Biochemist: The target is TsaE, a tRNA threonylcarbamoyladenosine biosynthesis protein from Bacteroidota: MHYTITKENIHSVAKEVLQQLTQYKVWAFYAAMGSGKTTFIHALCDVMGVSDAVGSPTFSIINEYKAADGSVVYHLDLYRIKDEEEAIQAGVEDVLYSGDLCFVEWPEKIPDLFPAATVQLSIDVVDSTTRRLTVKVPS

The starting design is a 64-residue minibinder: SEREKELKEKKDWLPYLIYKYLELVADIEFLGVENISERQRENLFIYIRSIRKAKREIKEIKAR

A model of the two together, with the target as the first chain:
């Protein structure tokens, strides 16, 4: 699946992607620094009715939020993780298998820990105002 | 040593802060300044101050 993302449509794209991927809990975001992966994750959270994070700054590897429907959403930023053992010790694997929705940045840090039912989302820069989202579902 | 551990922690922390700052700057450029959230505005100031603090702490540890 392919989507064009602009600042004007980002919430509409996020809403459609959430509707299309309802059965998948673990979403792995493959994108270079500055490509908009965090911006899109925030748009997903907005659509789900997650209030802004309580407390700042968000320096945690694992961030837990509550959506408007009462469901739990995890946002994992694995930038600081050195290897999979560190991720396991930090509780990353437990979260990935919790059954709750997980948005994962820097999934390359933990290639062997993901559930088989993990969705791959790639974000590429087209130009200053435009990104391309590519969604690969498992199997 | 305690000094070496402290220095390593700060040297690992600084690149992470710079990453968070550069990601936020890129988001602001994409969304436009008028469209960023209050949290994003707060995080910009927090990252700038945290980077300045981390740089100062590294300098102070090296001077010991």
């Amino acid at each position: 699946m392919h989507y064009t993302i602009t600042k004007e449509n980002i919430h509409s794209v996020a809403k459609e992607v959430l509707q299309q991927l309802t059965q998948y809990k673990v979403w792995a975001f493959y994108a270079a620094m500055g490509s908009g992966k965090t911006t899109f994750i925030h748009a997903l959270c907005d659509v789900m009715g997650v209030s802004d994070a309580v407390g700042s700054p968000t320096f945690s590897i694992i961030n837990e939020y509550k959506a408007a429907d009462g469901s739990v959403v995890y946002h994992l930023d694995l930038y600081r993780i050195k290897d999979e053992e560190e991720a396991i010790q930090a509780g990353v694997e437990d979260v990935l298998y919790s059954g709750d929705l997980c948005f994962v940045e820097w999934p390359e840090k933990i290639p062997d820990l993901f559930p088989a039912a993990t969705v791959q989302l790639s974000i590429d820069v087209v130009d200053s105002t435009t990104r391309r989202l590519t969604v690969k579902v498992p199997s | 040593s305690e000094r070496e551990k402290e220095l390593k922690e700060k040297k690992d922390w600084l690149p992470y802060l710079i990453y968070k700052y550069l990601e936020l700057v890129a988001d602001i450029e994409f969304l436009g300044v008028e469209n960023i959230s209050e949290r994003q505005r707060e995080n910009l100031f927090i990252y700038i101050r945290s980077i300045r603090k981390a740089k100062r702490e590294i300098k102070e540890i090296k001077a010991r």

How does it sit?

Structural biologist: The structures and outcomes here are all predictions, with no measurements behind them. The binder's first helix lays Trp13, Tyr16 and Leu17 against target Phe59, pairs Lys20 and Glu23 with target Asp77 and Lys37, and extends to Phe30 beside target Arg131. Its second helix rests on target Pro57.

Biochemist: Take that as the parent, with residues belonging to the binder unless we say target. Leu22 contacts target Met33, and Asn43 grazes target Ser56 and Pro57. Gain, loss or no change from Leu22→Ile + Asn43→Asp?

Structural biologist: No real change is predicted, so the parent stays. Ile22 still meets target Met33, while Asp43 makes no lasting contact. Little seems to be at stake in this exchange.

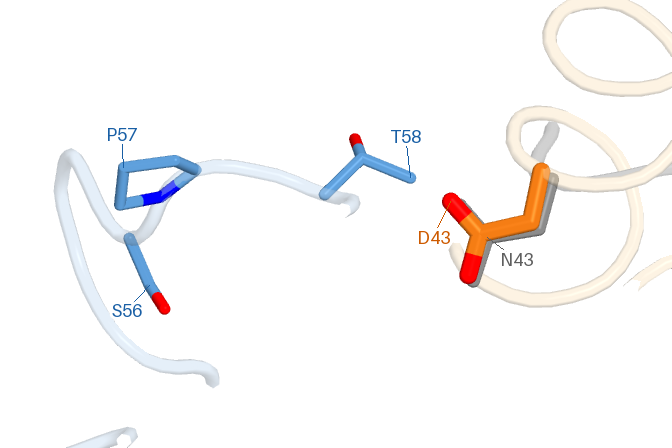
Asn43→Asp near target Ser56, Pro57 and Thr58, with the old side chain gray, the new one orange and target residues blue. The close-ups each come from a single predicted structure, whose polar contacts are dashed; only those that persist from model to model count as bonds in the text.

Biochemist: Asp27 hydrogen-bonds to target Thr39, which Leu31 also touches. What's the effect of Asp27→Tyr + Leu31→Ala on binding?

Structural biologist: Strongly negative in the prediction, with no reliable placement. A bulky ring and a shortened neighbor may spoil the fit around that threonine.

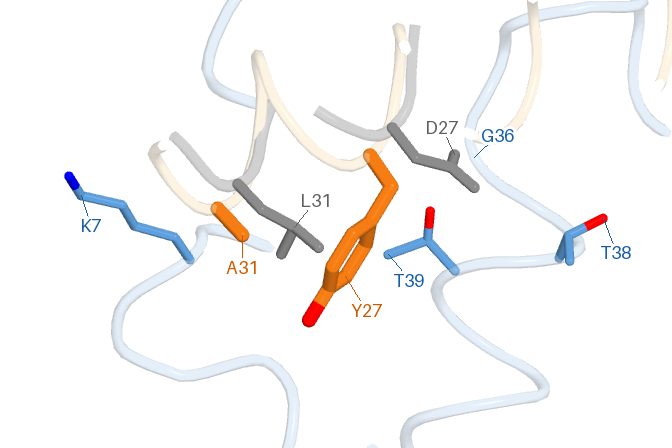
Asp27→Tyr + Leu31→Ala near target Lys7, Thr38 and Thr39.

Biochemist: Pro15 brushes target Tyr79, and Glu23 forms a salt bridge with target Lys37. Does Pro15→Val + Glu23→Pro strengthen the hold?

Structural biologist: No, predicted binding gets far weaker, and the pose is uncertain. Proline at 23 removes the charge and probably distorts the helix.

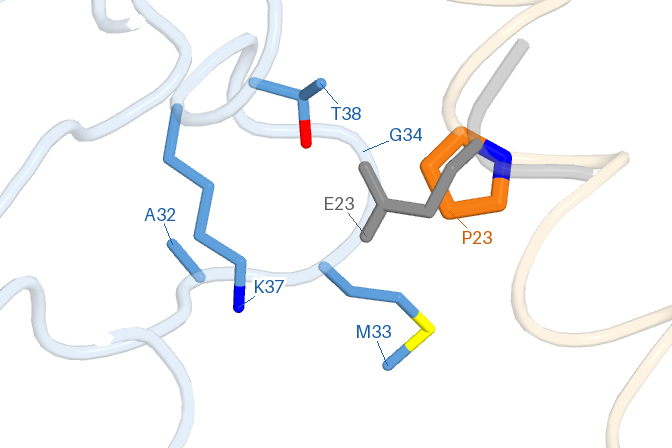
Glu23→Pro near target Gly34, Lys37 and Thr38.

Biochemist: Lys20 and Glu23 make their salt bridges, while Arg39 and Ile46 touch target Asp52 and Pro57. Would you expect Lys20→Arg + Glu23→Lys + Arg39→Met + Ile46→Leu to help?

Structural biologist: No, I expect it to hinder engagement. Arg20 turns to target Thr58 and Phe59, and Lys23 pairs with target Asp77 and Glu105. Met39 meets target Gly55, and Leu46 target Pro57 and Phe59. The new pairings may not repay the loss of the original bridges.

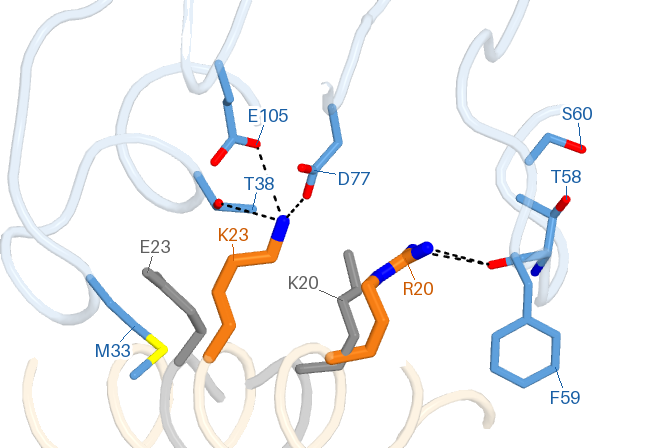
Glu23→Lys + Lys20→Arg near target Thr58, Asp77 and Glu105.

Biochemist: Trp13 and Leu17 cover target Phe59, with Glu23 at target Lys37 and Arg39 at target Asp52. Is Trp13→Ala + Leu17→Gln + Glu23→Met + Arg39→Phe an improvement or a regression?

Structural biologist: A large predicted regression, without a dependable pose. Stripping nonpolar cover and a salt bridge together is a likely cause.

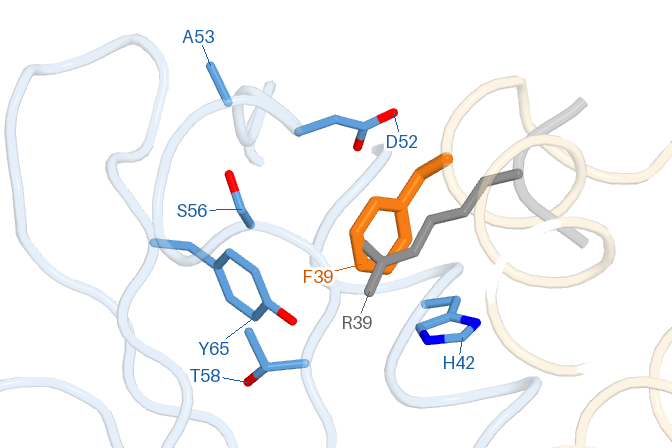
Arg39→Phe near target His42, Asp52 and Tyr65.

Biochemist: Tyr16 lies among target Phe59, Tyr79 and Arg80, and Ala26 against target Gly34. Gain, loss or no change from Tyr16→Glu + Ala26→Val?

Structural biologist: A predicted loss, with the placement unresolved. Glutamate cannot supply an aromatic face, and valine may crowd the target backbone.

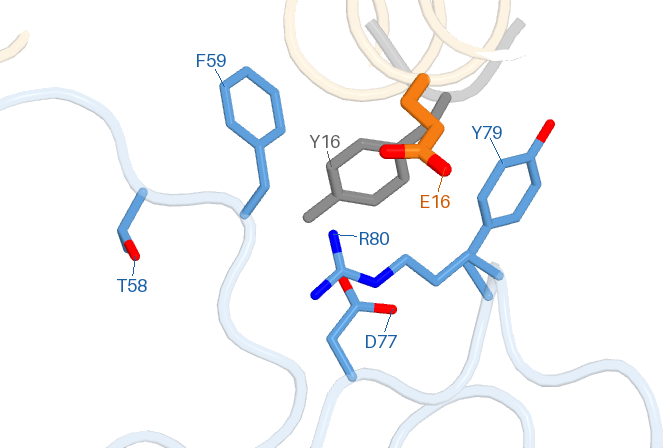
Tyr16→Glu near target Phe59, Tyr79 and Arg80.

Biochemist: Leu17 touches target Phe59, Lys20 and Glu23 supply the bridges, and Arg39 meets target Asp52. What's the effect of Leu17→Ile + Lys20→Trp + Glu23→Ser + Arg39→Leu?

Structural biologist: Sharply negative, as computed, and no trustworthy pose emerges. Neither tryptophan nor serine can form a salt bridge, which plausibly contributes.

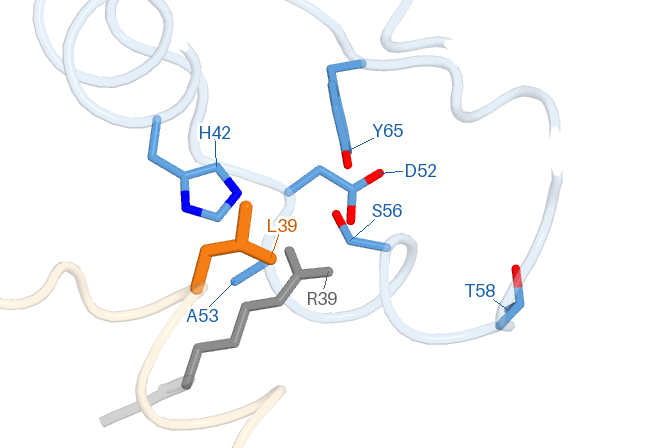
Arg39→Leu near target His42, Asp52 and Ser56.

Biochemist: Phe30 nestles among target Ile5, Thr6, Lys7, Thr129 and Arg131. Tyr16, Glu23 and Ile46 meet target Phe59, Lys37 and Pro57, respectively. Does Tyr16→His + Glu23→Asp + Phe30→Leu + Ile46→Met strengthen the hold?

Structural biologist: No, modelled binding weakens. His16 keeps only target Arg80, and Leu30 only target Thr129 and Arg131, while Met46 stays on target Pro57. Asp23 bonds to target Thr38 but sits near target Glu105. Reduced packing and charge repulsion could both matter.

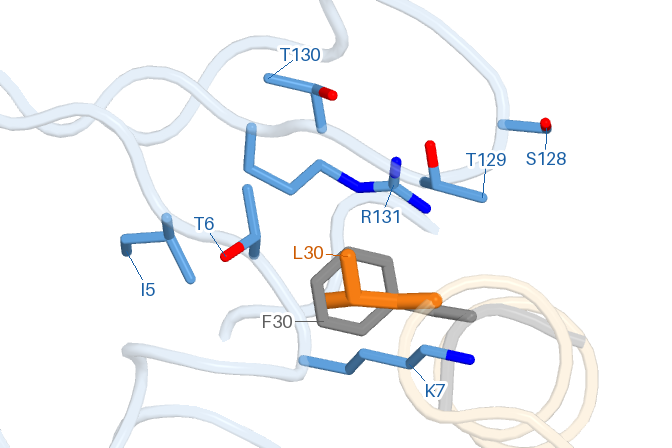
Phe30→Leu near target Ile5, Lys7, Thr129 and Arg131.

Biochemist: Tyr19 hydrogen-bonds to target Asp77 and Trp106. Leu31 touches target Thr39, Arg39 target Asp52, and Tyr47 target Pro57 and Phe59. Would you expect Tyr19→Phe + Leu31→Phe + Arg39→Tyr + Tyr47→Phe to help?

Structural biologist: No, predicted engagement is about the same, so the parent stays. Phe19 keeps its ring packing without the hydrogen bonds, and Phe47 loses target Pro57. Phe31 adds target Lys7, Ile10 and Gly36, and Tyr39 adds target His42. Gains and losses may cancel.

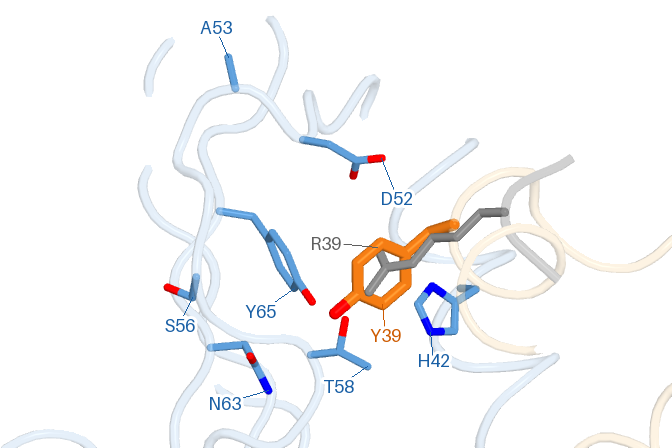
Arg39→Tyr near target His42 and Asp52.

Biochemist: Lys5 and Phe45 have no stable target contact, Pro15 skims target Tyr79, and Leu22 meets target Met33. Is Lys5→Arg + Pro15→Ser + Leu22→Ile + Phe45→Ala an improvement or a regression?

Structural biologist: A predicted improvement, and this design becomes the parent. Contacts at these positions are unchanged and don't explain it. Removing proline might steady the helix, but no swap can be credited alone.

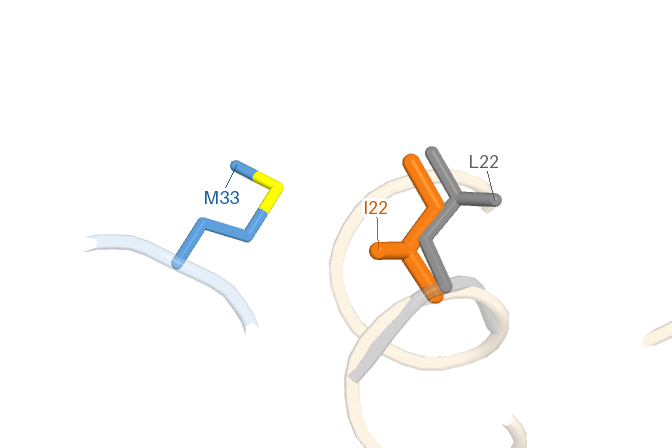
Leu22→Ile beside target Met33.

Biochemist: Lys8 and Ser15 graze target Lys82 and Tyr79, Ala26 meets target Gly34, and Phe30 fills its niche by target Arg131. Gain, loss or no change from Lys8→Ile + Ser15→Pro + Ala26→Pro + Phe30→Ala?

Structural biologist: A large predicted loss, with no settled placement. The prolines probably disrupt the helix, while alanine gives up the ring's broad packing.

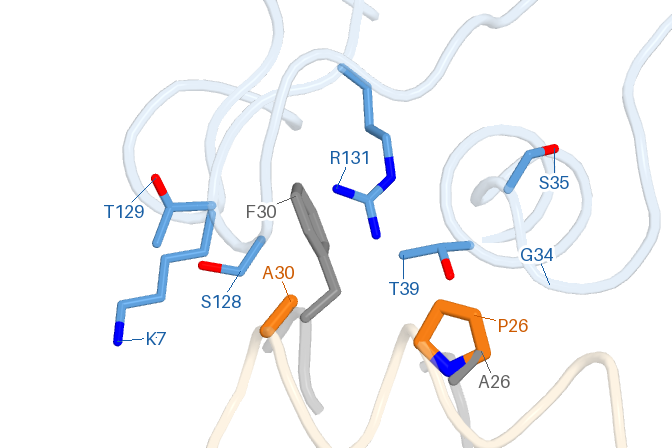
Phe30→Ala + Ala26→Pro, overlaid on the parent's pose, near target Lys7, Gly34 and Arg131.

Biochemist: Tyr16 contacts target Phe59, Tyr79 and Arg80, and Tyr19 contacts target Met33, Asp77, Tyr79 and Trp106. What's the effect of Tyr16→Gln + Tyr19→Val?

Structural biologist: Strongly negative, by prediction. Gln16 hardly reaches its neighbors, and Val19 loses target Asp77 and Trp106. Since the design with Phe19 held level, the missing rings probably matter more than the missing hydrogen bonds.

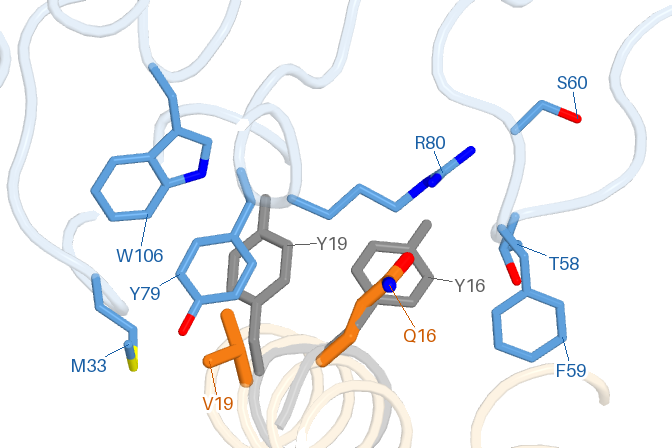
Tyr19→Val + Tyr16→Gln near target Met33, Phe59, Tyr79 and Trp106.

Biochemist: In this parent, Glu23 bonds to target Thr38 and the target Gly34 backbone, though close to target Glu105. Phe30 keeps its niche. Does Glu23→Thr + Phe30→Leu strengthen the hold?

Structural biologist: No, predicted binding gets weaker. Thr23 merely rests on target Thr38, and Leu30 gains target Thr39 but loses target Ile5, Thr6 and Lys7. Those losses seem to outweigh any relief of repulsion.

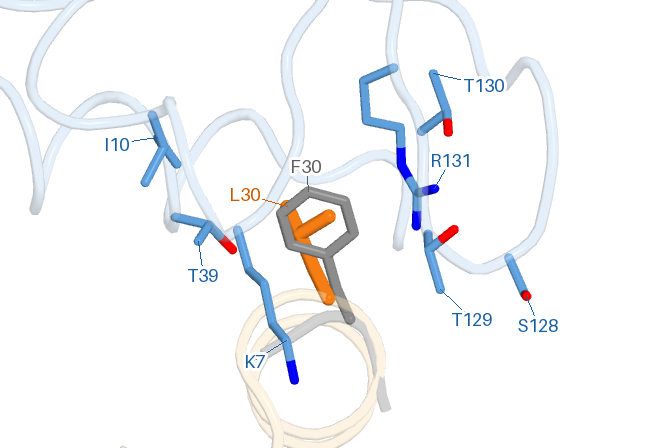
Phe30→Leu near target Thr39, Thr129 and Arg131.

Biochemist: Asp27 bonds to target Thr39, while Arg39 now only skims the target loop from Ala53 to Ser56. Would you expect Asp27→Thr + Arg39→Gln to help?

Structural biologist: Yes, it is predicted to help, and both swaps enter the parent. Thr27 keeps the hydrogen bond, Gln39 bonds to the target Gly55 backbone, and Leu31 gains target Lys7. Neutral polar groups may fit these sites better.

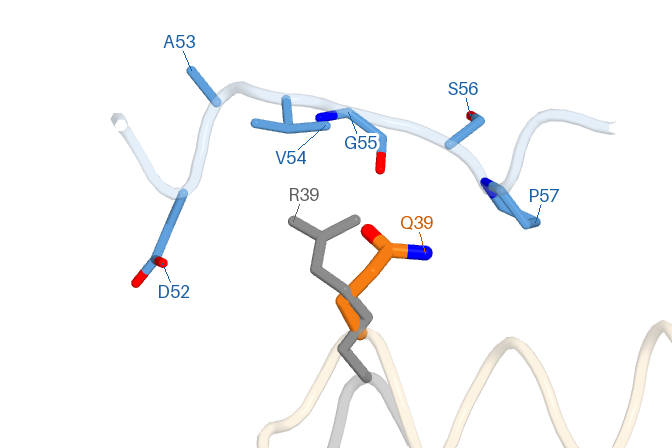
Arg39→Gln near target Val54, Gly55 and Ser56.

Biochemist: Trp13 lies against target Phe59 and Arg80, and Gln39 has that backbone bond. Is Trp13→Arg + Gln39→Asp an improvement or a regression?

Structural biologist: A computed regression. Arg13 keeps target Phe59 but loses target Arg80, perhaps through repulsion. Asp39 has no lasting contact and may be too short to reach the loop.

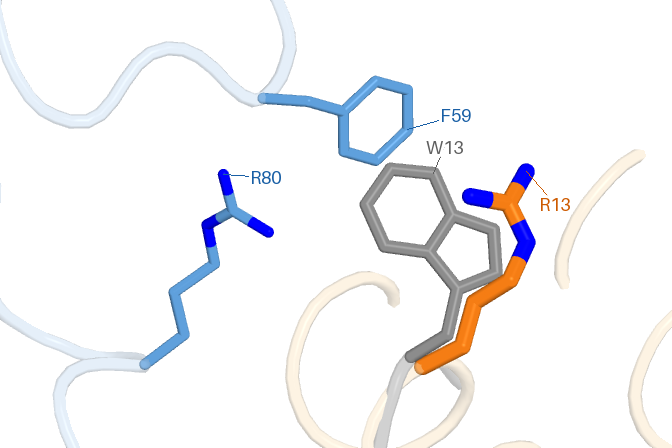
Trp13→Arg near target Phe59 and Arg80.

Biochemist: Neither Glu29 nor Arg41 consistently touches the target. Gain, loss or no change from Glu29→Leu + Arg41→Ala?

Structural biologist: A predicted gain, giving a new parent. Neither new residue engages the target, but the Ser15 backbone now bonds to target Tyr79, and Gln39 to target Ser56. The effect is presumably indirect, perhaps through helix stability or positioning.

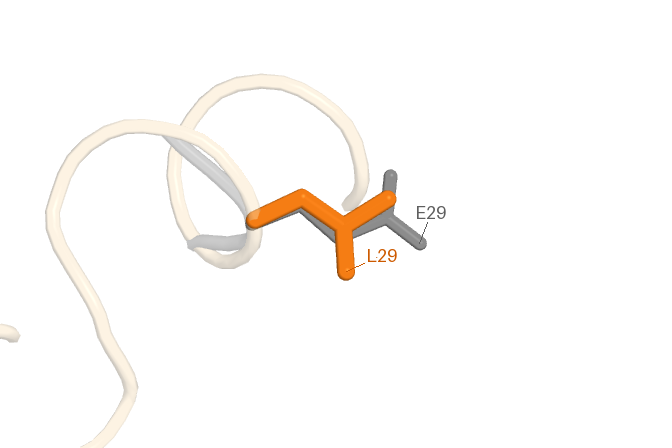
Glu29→Leu, with no target residue close enough to draw.

Biochemist: Asp12 forms a salt bridge with target Lys82, and Ser15 has its bond to target Tyr79. What's the effect of Asp12→Glu + Ser15→Leu?

Structural biologist: Negative, in the prediction. Both replacements only brush those partners, and Glu23 loses its bridge to target Lys37. The larger side chains may shift how the helix sits.

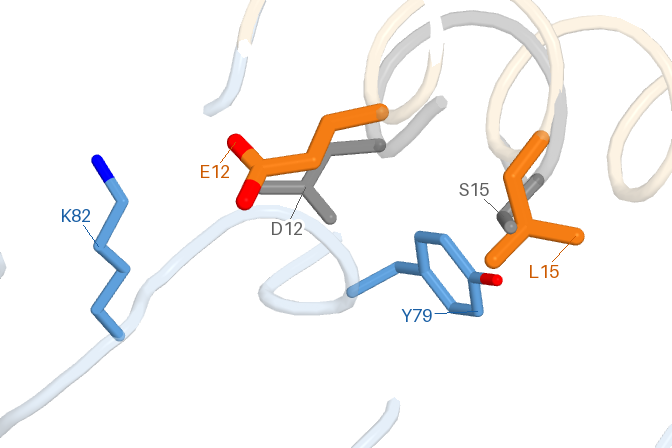
Asp12→Glu + Ser15→Leu near target Tyr79 and Lys82.

Biochemist: Which design comes out best?

Structural biologist: The one carrying Lys5→Arg + Pro15→Ser + Leu22→Ile + Asp27→Thr + Glu29→Leu + Arg39→Gln + Arg41→Ala + Phe45→Ala. It is predicted to bind far better than the start, with a confidently modelled interface: SERERELKEKKDWLSYLIYKYIELVATILFLGVENISEQQAENLAIYIRSIRKAKREIKEIKAR

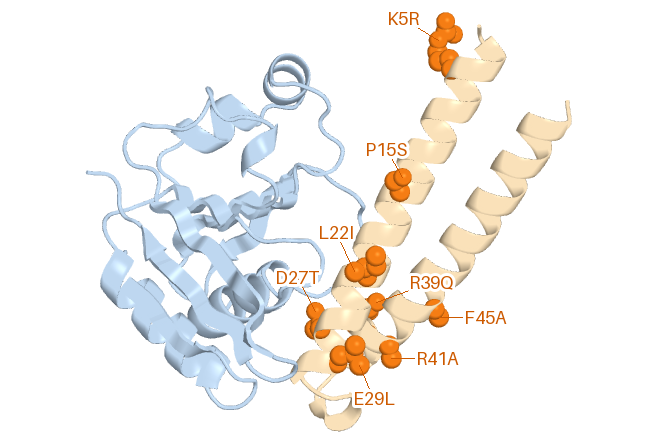
The whole final complex, with the target pale blue, the binder pale orange and side chains that differ from the start as orange spheres.

Biochemist: So what does this target want from a binder?

Structural biologist: The predictions favor an unbroken first helix with aromatic rings at 13, 16 and 19, against the patch formed by target Phe59, Tyr79, Arg80 and Trp106, and another at 30, by target Lys7 and Arg131. They favor Asp12, Lys20 and Glu23 opposite target Lys82, Asp77 and Lys37, aliphatic side chains at 17 and 22, and small ones at 15 and 26. Neutral hydrogen-bonding groups at 27 and 39 suit target Thr39 and the loop around target Gly55, while Ile46 and Tyr47 cover target Pro57.

Because the swaps come in groups, each preference is an inference. The predictions disfavor designs that put prolines in the first helix, replace its aromatic anchors, or give up the glutamate at 23.